# Mutations in a nanobody designed against the protease Prp

The target is the ribosomal-processing cysteine protease Prp from Aminiphilus.

Target sequence: MTTVRVFRREGAIAAVIAEGHTGYAPSGQDIVCAGVSVLMQCLQVGLEDVIGLRNADVVCDEKNGMMSIRWHDGDHPCVAVLAESIVRSMYGIAAGYPEMVRIIEEDHHADFQPSAFRA

Starting nanobody (VHH) binder, numbered sequentially along the chain: QVQLQESGGGLVQAGGSLRLSCTVSGRTSSIAALGWFRQAAGKGREFVAAMRILDGATYHTDSVKGRFTISKDSAKNTMYLQMNSLKPEDTAVYYCAHMSLSGAVKKEENYDNWGQGTQVTVSS

A model of the two together, with the target as the first chain:
């Protein structure tokens, strides 16, 4: 099971963490996990290389199959476009492969977060 | 190209209830969140409540928590604001709005398009 955690501050996307593809994944799930990994890499490249954001915090733990990307300017127009595109694409993967990928939303400022709702 | 139309405003006694509707049309698939703001006479526009579309998460300003509930009917492309236990200080023009890019929901500058507003008046 690959878990994608989306962190928000009052709704604004502020971080994405993908984990759970540590080489313990069952055979035949590699393509779905690869899709999640490519989206995370696109997010990193977009933030650091294309936009040129200097304060993005990227952590890769290849041994444990975890990648974490965090930034502080969620309202930057280019950041918002990129982050929205990546997160909506993650929801699309989870909708197509609900037994392999799940999305967990994290926003301490939300009054209600129904984990059962999917796009 | 998202259009919003509010309805359901009116005059109500304190302690009463109203339900506001926001009908959404146009490129509705582009919407990340829908929100309600209000503006009392002589005051700035303030955040009331919002709903994130992908997962249904909701946000409320402190003064309306427990009294106001935001919901939607996706089949009708309509968002609702159920307002219970109304107080005279809830008197305002209520606006619905949308954002296509997930920004902070309480910041009115993050919303792309706005309805015309509907008056809510709460008599004491």
């Amino acid at each position: 099971m690959t878990t994608v955690r989306v962190f928000r501050r009052e709704g604004a996307i502020a971080a994405v963490i993908a984990e759970g593809h540590t080489g313990y994944a069952p055979s035949g799930q590699d393509i779905v996990c690869a899709g999640v990994s490519v989206l995370m890499q696109c997010l990193q490249v977009g933030l650091e290389d294309v936009i040129g954001l200097r304060n993005a915090d990227v952590v890769c733990d290849e041994k444990n199959g975890m990648m974490s990307i965090r930034w502080h300017d969620g309202d930057h127009p280019c950041v918002a476009v990129l982050a929205e595109s990546i997160v909506r694409s993650m929801y699309g993967i989870a909708a197509g492969y609900p037994e392999m990928v799940r999305i967990i939303e994290e926003d301490h400022h939300a009054d209600f977060q129904p984990s059962a709702f999917r796009a | 190209q998202v259009q919003l139309q509010e309805s359901g405003g009116g005059l109500v006694q304190a302690g009463g209830s109203l339900r506001l509707s926001c009908t959404v049309s146009g490129r509705t698939s582009s919407i990340a969140a829908l929100g309600w703001f209000r503006q009392a006479a002589g005051k700035g526009r303030e955040f009331v409540a919002a709903m994130r579309i992908l997962d249904g998460a909701t946000y409320h300003t402190d003064s309306v928590k427990g009294r106001f509930t935001i919901s939607k009917d996706s089949a009708k492309n309509t968002m609702y604001l159920q307002m219970n236990s109304l107080k005279p200080e809830d008197t305002a023009v209520y606006y619905c709005a949308h954002m296509s890019l997930s920004g902070a929901v309480k910041k009115e500058e993050n919303y792309d398009n706005w309805g015309q507003g509907t008056q809510v008046t709460v008599s004491s």

All structures and binding outcomes are computed predictions, not measurements.

## 1. D55K and G103F

The D55K/G103F variant is predicted to bind far more weakly than its parent, the best design so far. In the parent, binder D55 in CDR2 rests against the like-charged target E105, and binder G103 in CDR3 only grazes target E10, G11 and A12. The variant has no reliable binding pose, so neither the charge reversal nor the added ring can be singled out as the cause. Both mutations are dropped.

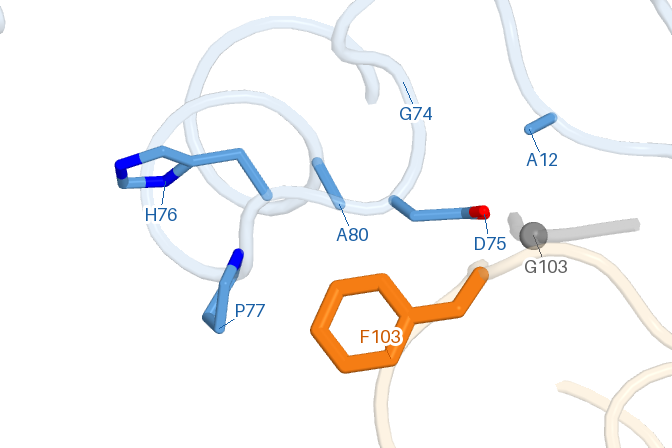
G103F near target A12, G74, D75, H76, P77 and A80, with the old side chain in gray, the new one in orange and target residues in blue. Only one of the repeated predictions is pictured each time, with dashes for its possible hydrogen bonds; some don't hold up in repeat predictions, and the text doesn't count them.

## 2. R52Q and A104N

R52Q with A104N is a predicted gain for binding. Binder R52 in CDR2 forms salt bridges with target E105 and D107 but lies against the positive target R8. The neutral Q52 gives up both the attraction and the repulsion and hydrogen-bonds to the backbone of target G11. In CDR3, N104 turns a marginal contact into a hydrogen bond with target E10.

Binder K106 also gains a salt bridge to E10, and binder D55 a hydrogen bond to target Q113. Charge relief and the new polar contacts may both contribute, and the pair is carried forward.

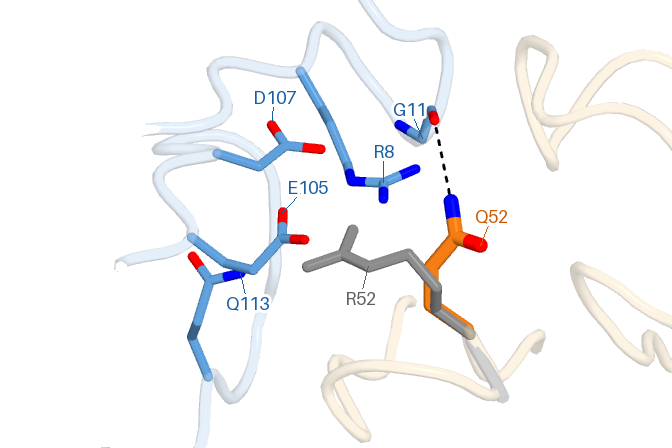
R52Q with target R8, G11, E105, D107 and Q113.

## 3. L54V

With L54V, the binder outperforms the parent in predicted binding. Binder L54 in CDR2 lies against target Y91, and V54 keeps that contact while also meeting target E105. The shorter, β-branched side chain probably fits more closely between the two. L54V joins the parent.

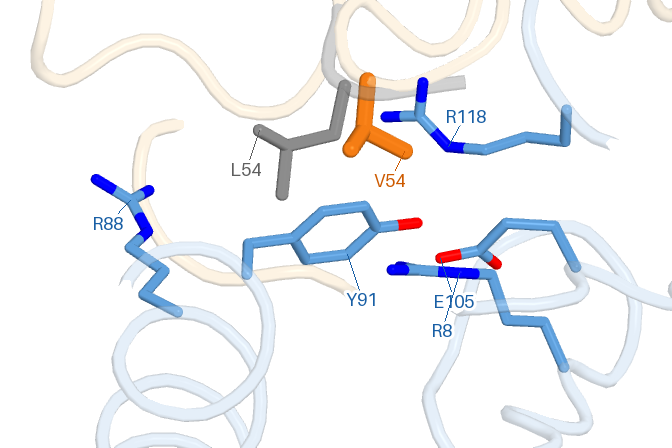
L54V among target R8, R88, Y91, E105 and R118.

## 4. S102Y

The S102Y variant is expected to bind much more weakly than the parent. Binder S102 in CDR3 hydrogen-bonds to target R8 and E84, sits against target I13 and also engages E84 through its backbone. With tyrosine, no dependable pose emerges. The site probably needs a small polar group, and a large ring is unlikely to fit or to reproduce the bonds of serine. S102 stays.

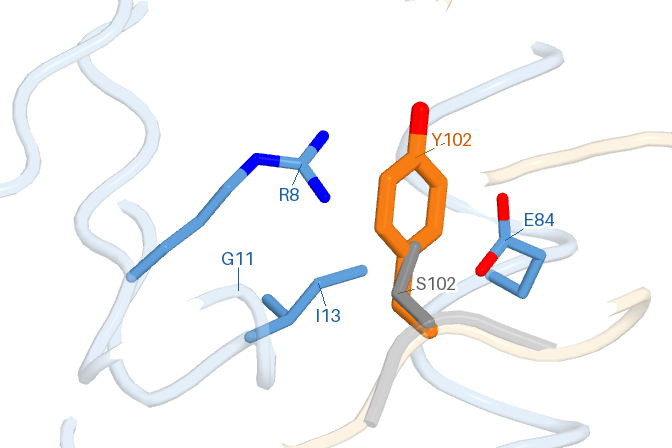
S102Y laid onto the parent's pose, with target R8, G11, I13 and E84.

## 5. G56Y and T58N

G56Y with T58N is a predicted loss for binding. In the parent's CDR2, G56 lightly brushes target F112 and P114, and the backbone of T58 pairs with that of target D111 and F112. Neither new residue keeps a stable target contact, and the hydrogen bond to the target G11 backbone now comes from binder Y59 instead of Q52. Since asparagine has the same backbone groups as threonine, the lost pairing suggests a change in loop shape, which either mutation could cause. Neither is kept.

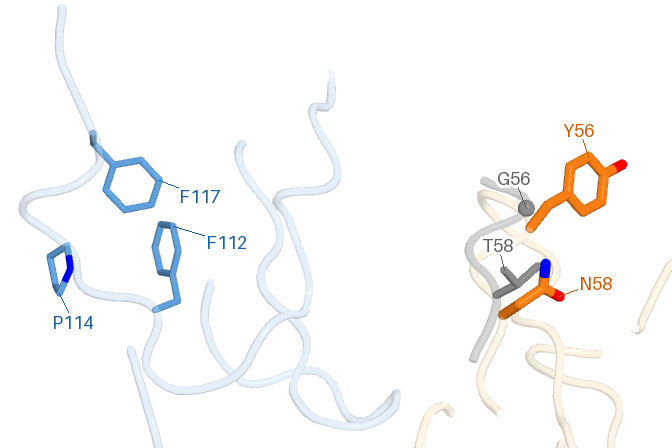
G56Y and T58N beside target F112, P114 and F117.

## 6. L101E

The L101E binder falls far below the parent in modelled binding. Binder L101 in CDR3 covers A80, V81 and E84 on a target helix, whereas the glutamate variant has no credible pose. A carboxylate here would plausibly be shielded from water by the nonpolar A80 and V81 and repelled by E84. The mutation is discarded.

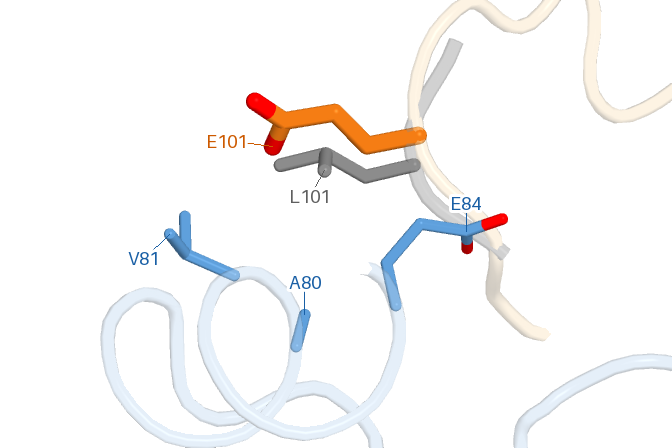
L101E laid onto the parent's pose, with target A80, V81 and E84.

## 7. V54Q and T58Y

The V54Q/T58Y variant is expected to bind more weakly than the parent. Binder Q54 still touches target Y91 but loses valine's contact with target E105. Binder Y58 preserves the backbone pairing with target D111 and F112 and adds packing against both, while binder Q52 comes to rest on target R8. A poorer fit of the longer, polar Q54 could explain the decline, although a cost from Y58 cannot be excluded. The parent is retained.

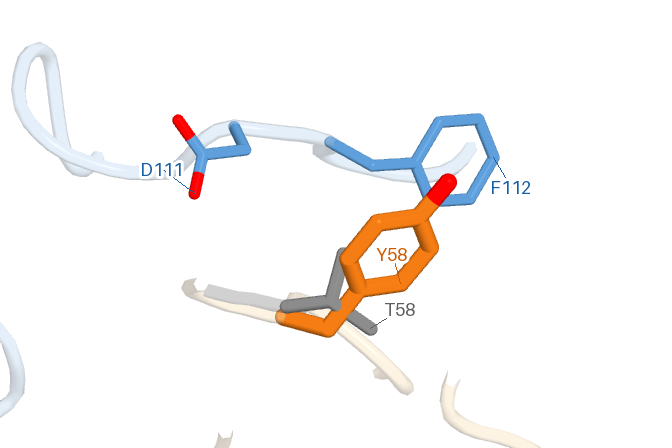
T58Y beside target D111 and F112.

## 8. N110P

N110P is predicted to be about neutral for binding. Binder N110 in CDR3 makes only glancing contact with target D75, and P110 makes no persistent contact. The backbone hydrogen bond from binder N104 to D75 also disappears, which suggests that this parent depends little on either interaction. N110P is not adopted.

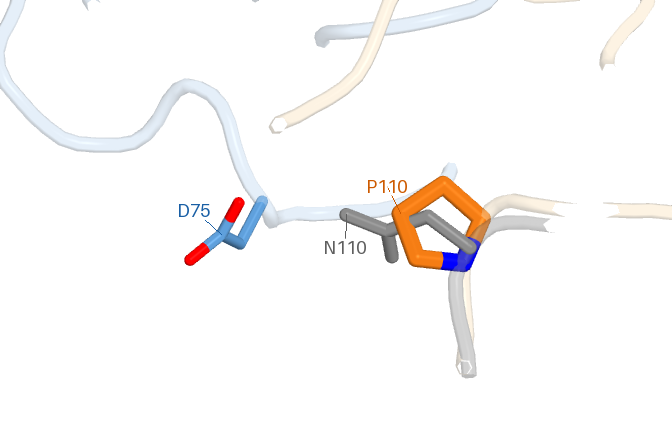
N110P near target D75.

## 9. V54F

With V54F, the binder underperforms the parent in computed binding. Binder F54 keeps the contact with target Y91 but trades target E105 for target R88. An aromatic ring can stack against tyrosine and arginine, yet here it appears to be a poorer fit than the compact valine. Like leucine and glutamine, it fails to pack against E105. V54 stays.

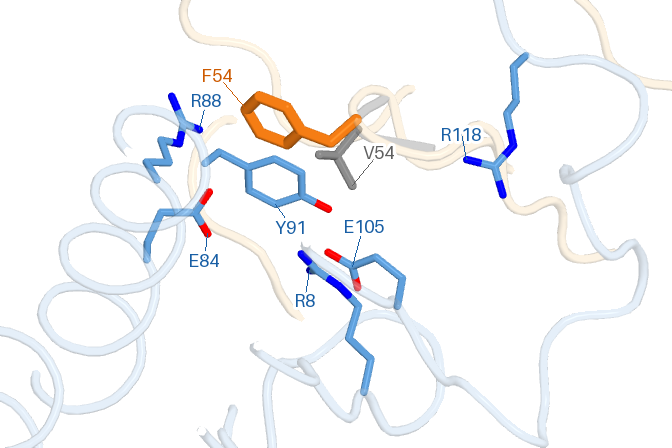
V54F among target R8, E84, R88, Y91, E105 and R118.

## 10. A57L

The A57L variant is expected to show weaker binding than the parent. Binder A57 in CDR2 touches target Q113, and L57 extends this to target A110 and P114. Binder Q52 also gains packing and a hydrogen bond with target R8. However, binder D55 loses its hydrogen bond to Q113, and binder T58 loses its backbone pairing with target F112. The extra bulk probably pries the two loops apart, costing more than the added contact returns. Alanine is retained.

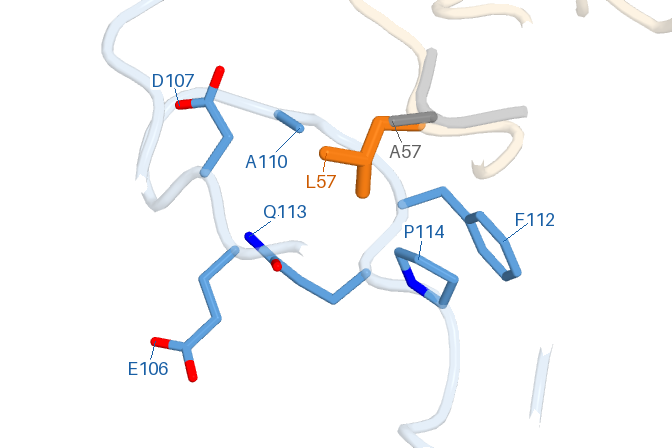
A57L with target E106, D107, A110, F112, Q113 and P114.

## 11. V54F and G103L

V54F with G103L counts as a predicted loss for binding. Binder F54 now contacts only target Y91, again missing E105. Binder G103, which in this parent forms a backbone hydrogen bond with target A12, gives way to a leucine that lies against target D75 and A80 instead. Because V54F is unfavorable alone, it may account for the decline, and the effect of G103L remains unresolved. Both are dropped.

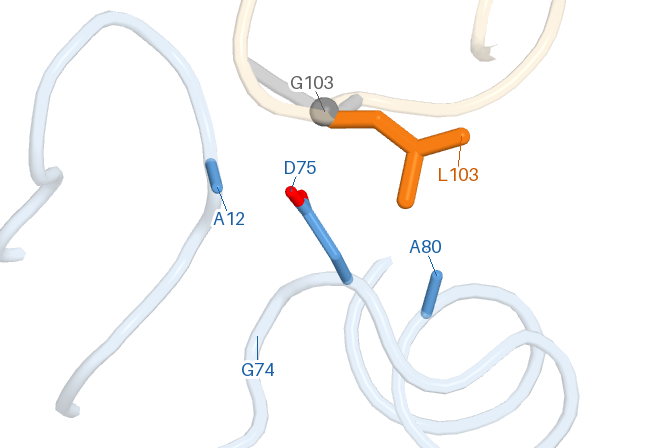
G103L with target A12, G74, D75 and A80.

## 12. V105N and K106Y

The V105N/K106Y binder falls well short of the parent in predicted binding, by a large margin. In CDR3, N105 keeps valine's backbone pairing with target E10. Binder Y106 still lies against E10 but cannot form the salt bridge made by lysine.

The pose also shifts, separating binder Q52 from target G11, and binder D55 and A57 from target Q113. The lost charge pair may help to position the whole binder, although V105N could also be responsible. The parent is unchanged.

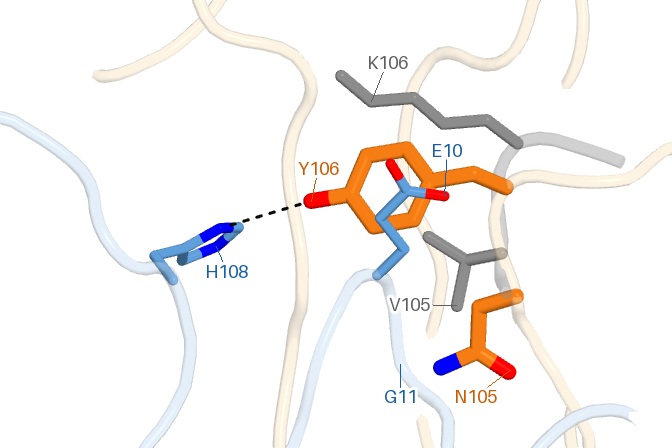
V105N and K106Y near target E10, G11 and H108.

## 13. L101E and V105I

The L101E/V105I variant is expected to bind far more weakly than the parent. No trustworthy pose remains to show what becomes of the contact between binder L101 and target A80, V81 and E84, or of the backbone pairing between binder V105 and target E10. L101E alone has the same effect, so the result says little about the conservative V105I. Neither is carried forward.

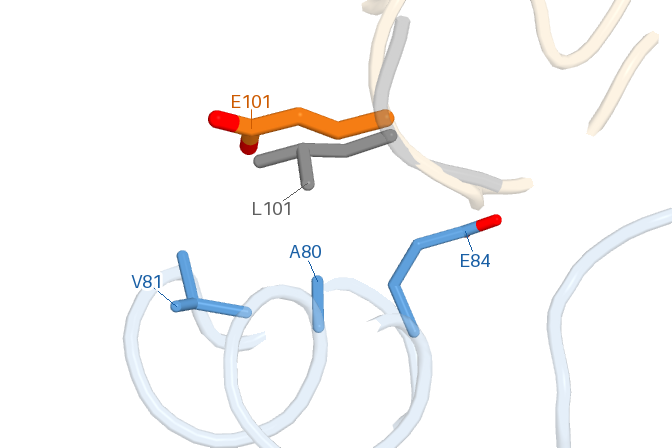
L101E from the double variant, laid onto the parent's pose, with target A80, V81 and E84.

## 14. N110G

N110G leaves predicted binding essentially unchanged. As with proline, the faint contact between binder position 110 and target D75 disappears, along with the backbone bond from binder N104 to D75. Similar results from rigid proline and flexible glycine suggest that this position is permissive in the current parent. N110 stays.

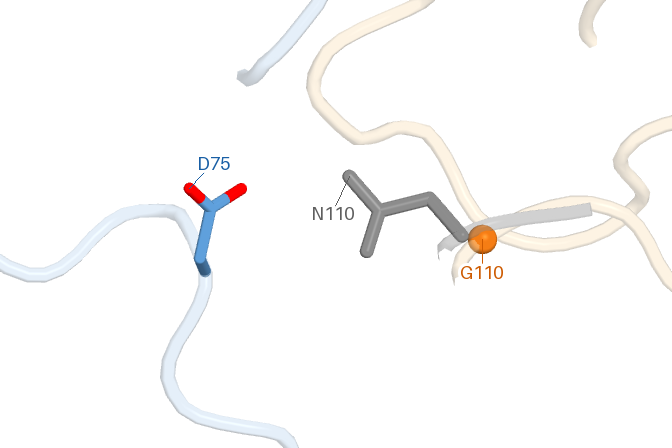
N110G near target D75.

## 15. L101I and G103M

With L101I and G103M, the binder surpasses the parent in modelled binding. Binder I101 keeps the nonpolar contacts with target A80 and V81 but no longer touches target E84. Binder M103 exchanges glycine's backbone bond to target A12 for side-chain contact with target D75 and A80, much as leucine does. Together they may cover the surface around A80 more effectively, although their separate contributions are unknown. The variant becomes the parent.

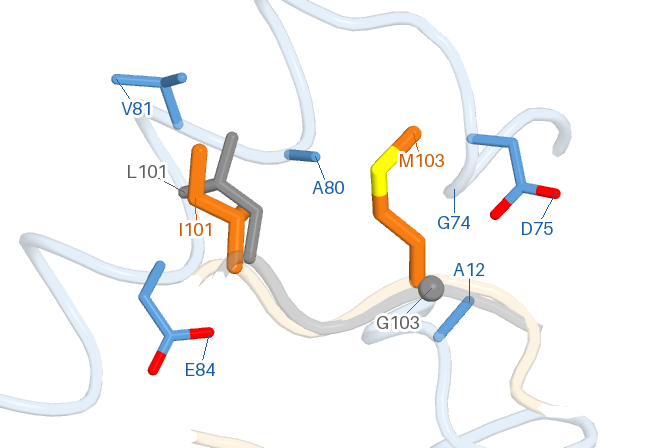
L101I and G103M with target A12, G74, D75, A80, V81 and E84.

## 16. S100N and N110I

The S100N/N110I variant is expected to bind less well than the parent. In CDR3, N100 preserves the backbone hydrogen bond that serine makes to target R88. Binder N110 hydrogen-bonds to target D75 in this parent, whereas the nonpolar I110 only skims it. That loss could explain why a change is costly here when proline and glycine were tolerated in the earlier parent, but S100N may also contribute. Both are rejected.

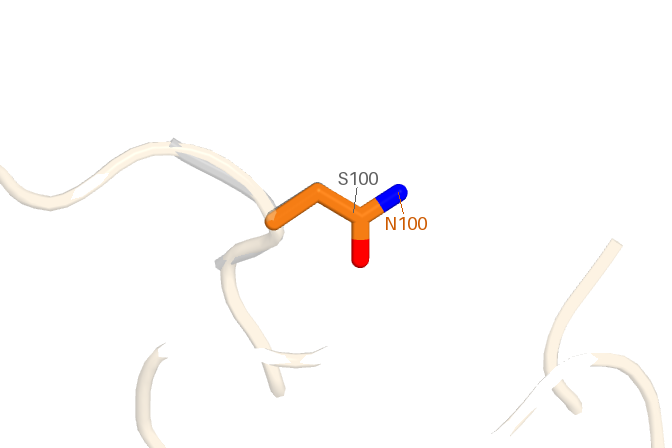
S100N, with no target residue close enough to be drawn.

## 17. Y59E and N110D

Y59E with N110D is a large predicted loss for binding. Binder Y59 in CDR2 lies against target E10, D107, H109 and A110 and hydrogen-bonds to D107, while binder N110 bonds to target D75. The variant cannot be placed on the target with confidence. Each mutation brings a negative charge toward acidic target residues, and Y59E also removes a broad aromatic surface, so either could be responsible. Neither is kept.

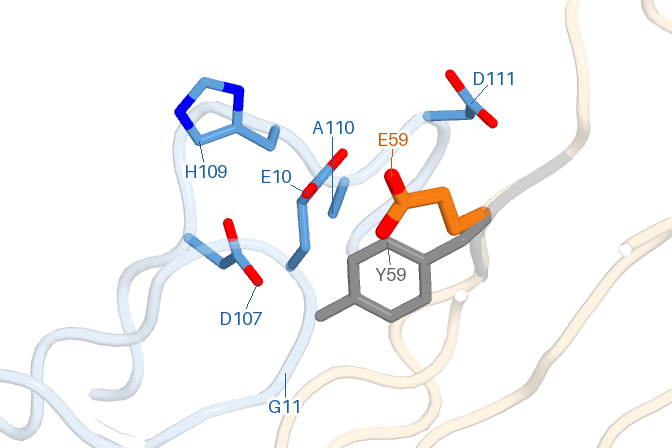
Y59E laid onto the parent's pose, with target E10, G11, D107, H109, A110 and D111.

## Final design

The best design is variant 15, which carries R52Q, L54V, L101I, G103M and A104N. It is predicted to bind far better than the starting nanobody, with a confidently modelled interface.

Final sequence: QVQLQESGGGLVQAGGSLRLSCTVSGRTSSIAALGWFRQAAGKGREFVAAMQIVDGATYHTDSVKGRFTISKDSAKNTMYLQMNSLKPEDTAVYYCAHMSISMNVKKEENYDNWGQGTQVTVSS

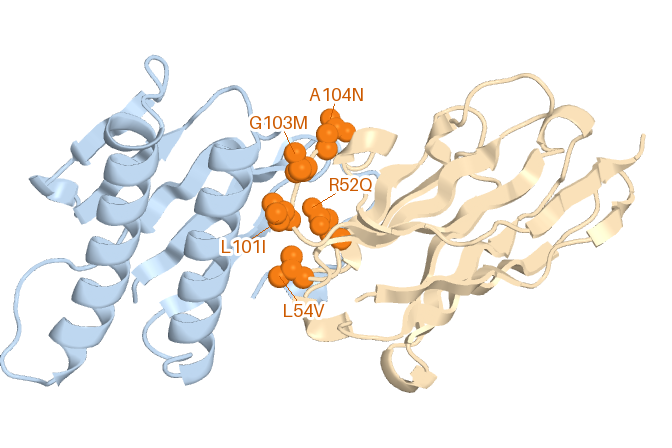
The final complex, with the target in pale blue, the binder in pale orange and the side chains that differ from the start as orange spheres.

## What the target favors in a binder

In CDR3, the predictions favor a nonpolar residue at binder position 101 against target A80 and V81, and a small polar serine at 102 for target R8 and E84. The best design pairs I101 with a flexible M103 over target D75 and A80. Polar and basic side chains meet the acidic loops, with binder N104 and K106 at target E10, and binder K107 and N110 at target D75, although none has its benefit established in isolation.

In CDR2, the predictions favor a compact valine at 54 between target Y91 and E105, and a small residue at 57 that preserves the backbone pairing of binder T58 with target D111 and F112. The best design also has a neutral Q52 near target R8 and an aromatic Y59 against target E10 and D107. Binder framework residues H60 and K65 hold target D111, and the backbones of binder S30 and S100 engage target R88, though these contacts are largely untested.

The clearest changes to avoid are an acid at binder position 101 and added bulk at 54, 57 or 102. Paired mutations also argue for caution in replacing K106 or placing acids at 59 and 110. A larger contact area does not by itself improve predicted binding, particularly when it displaces existing hydrogen bonds.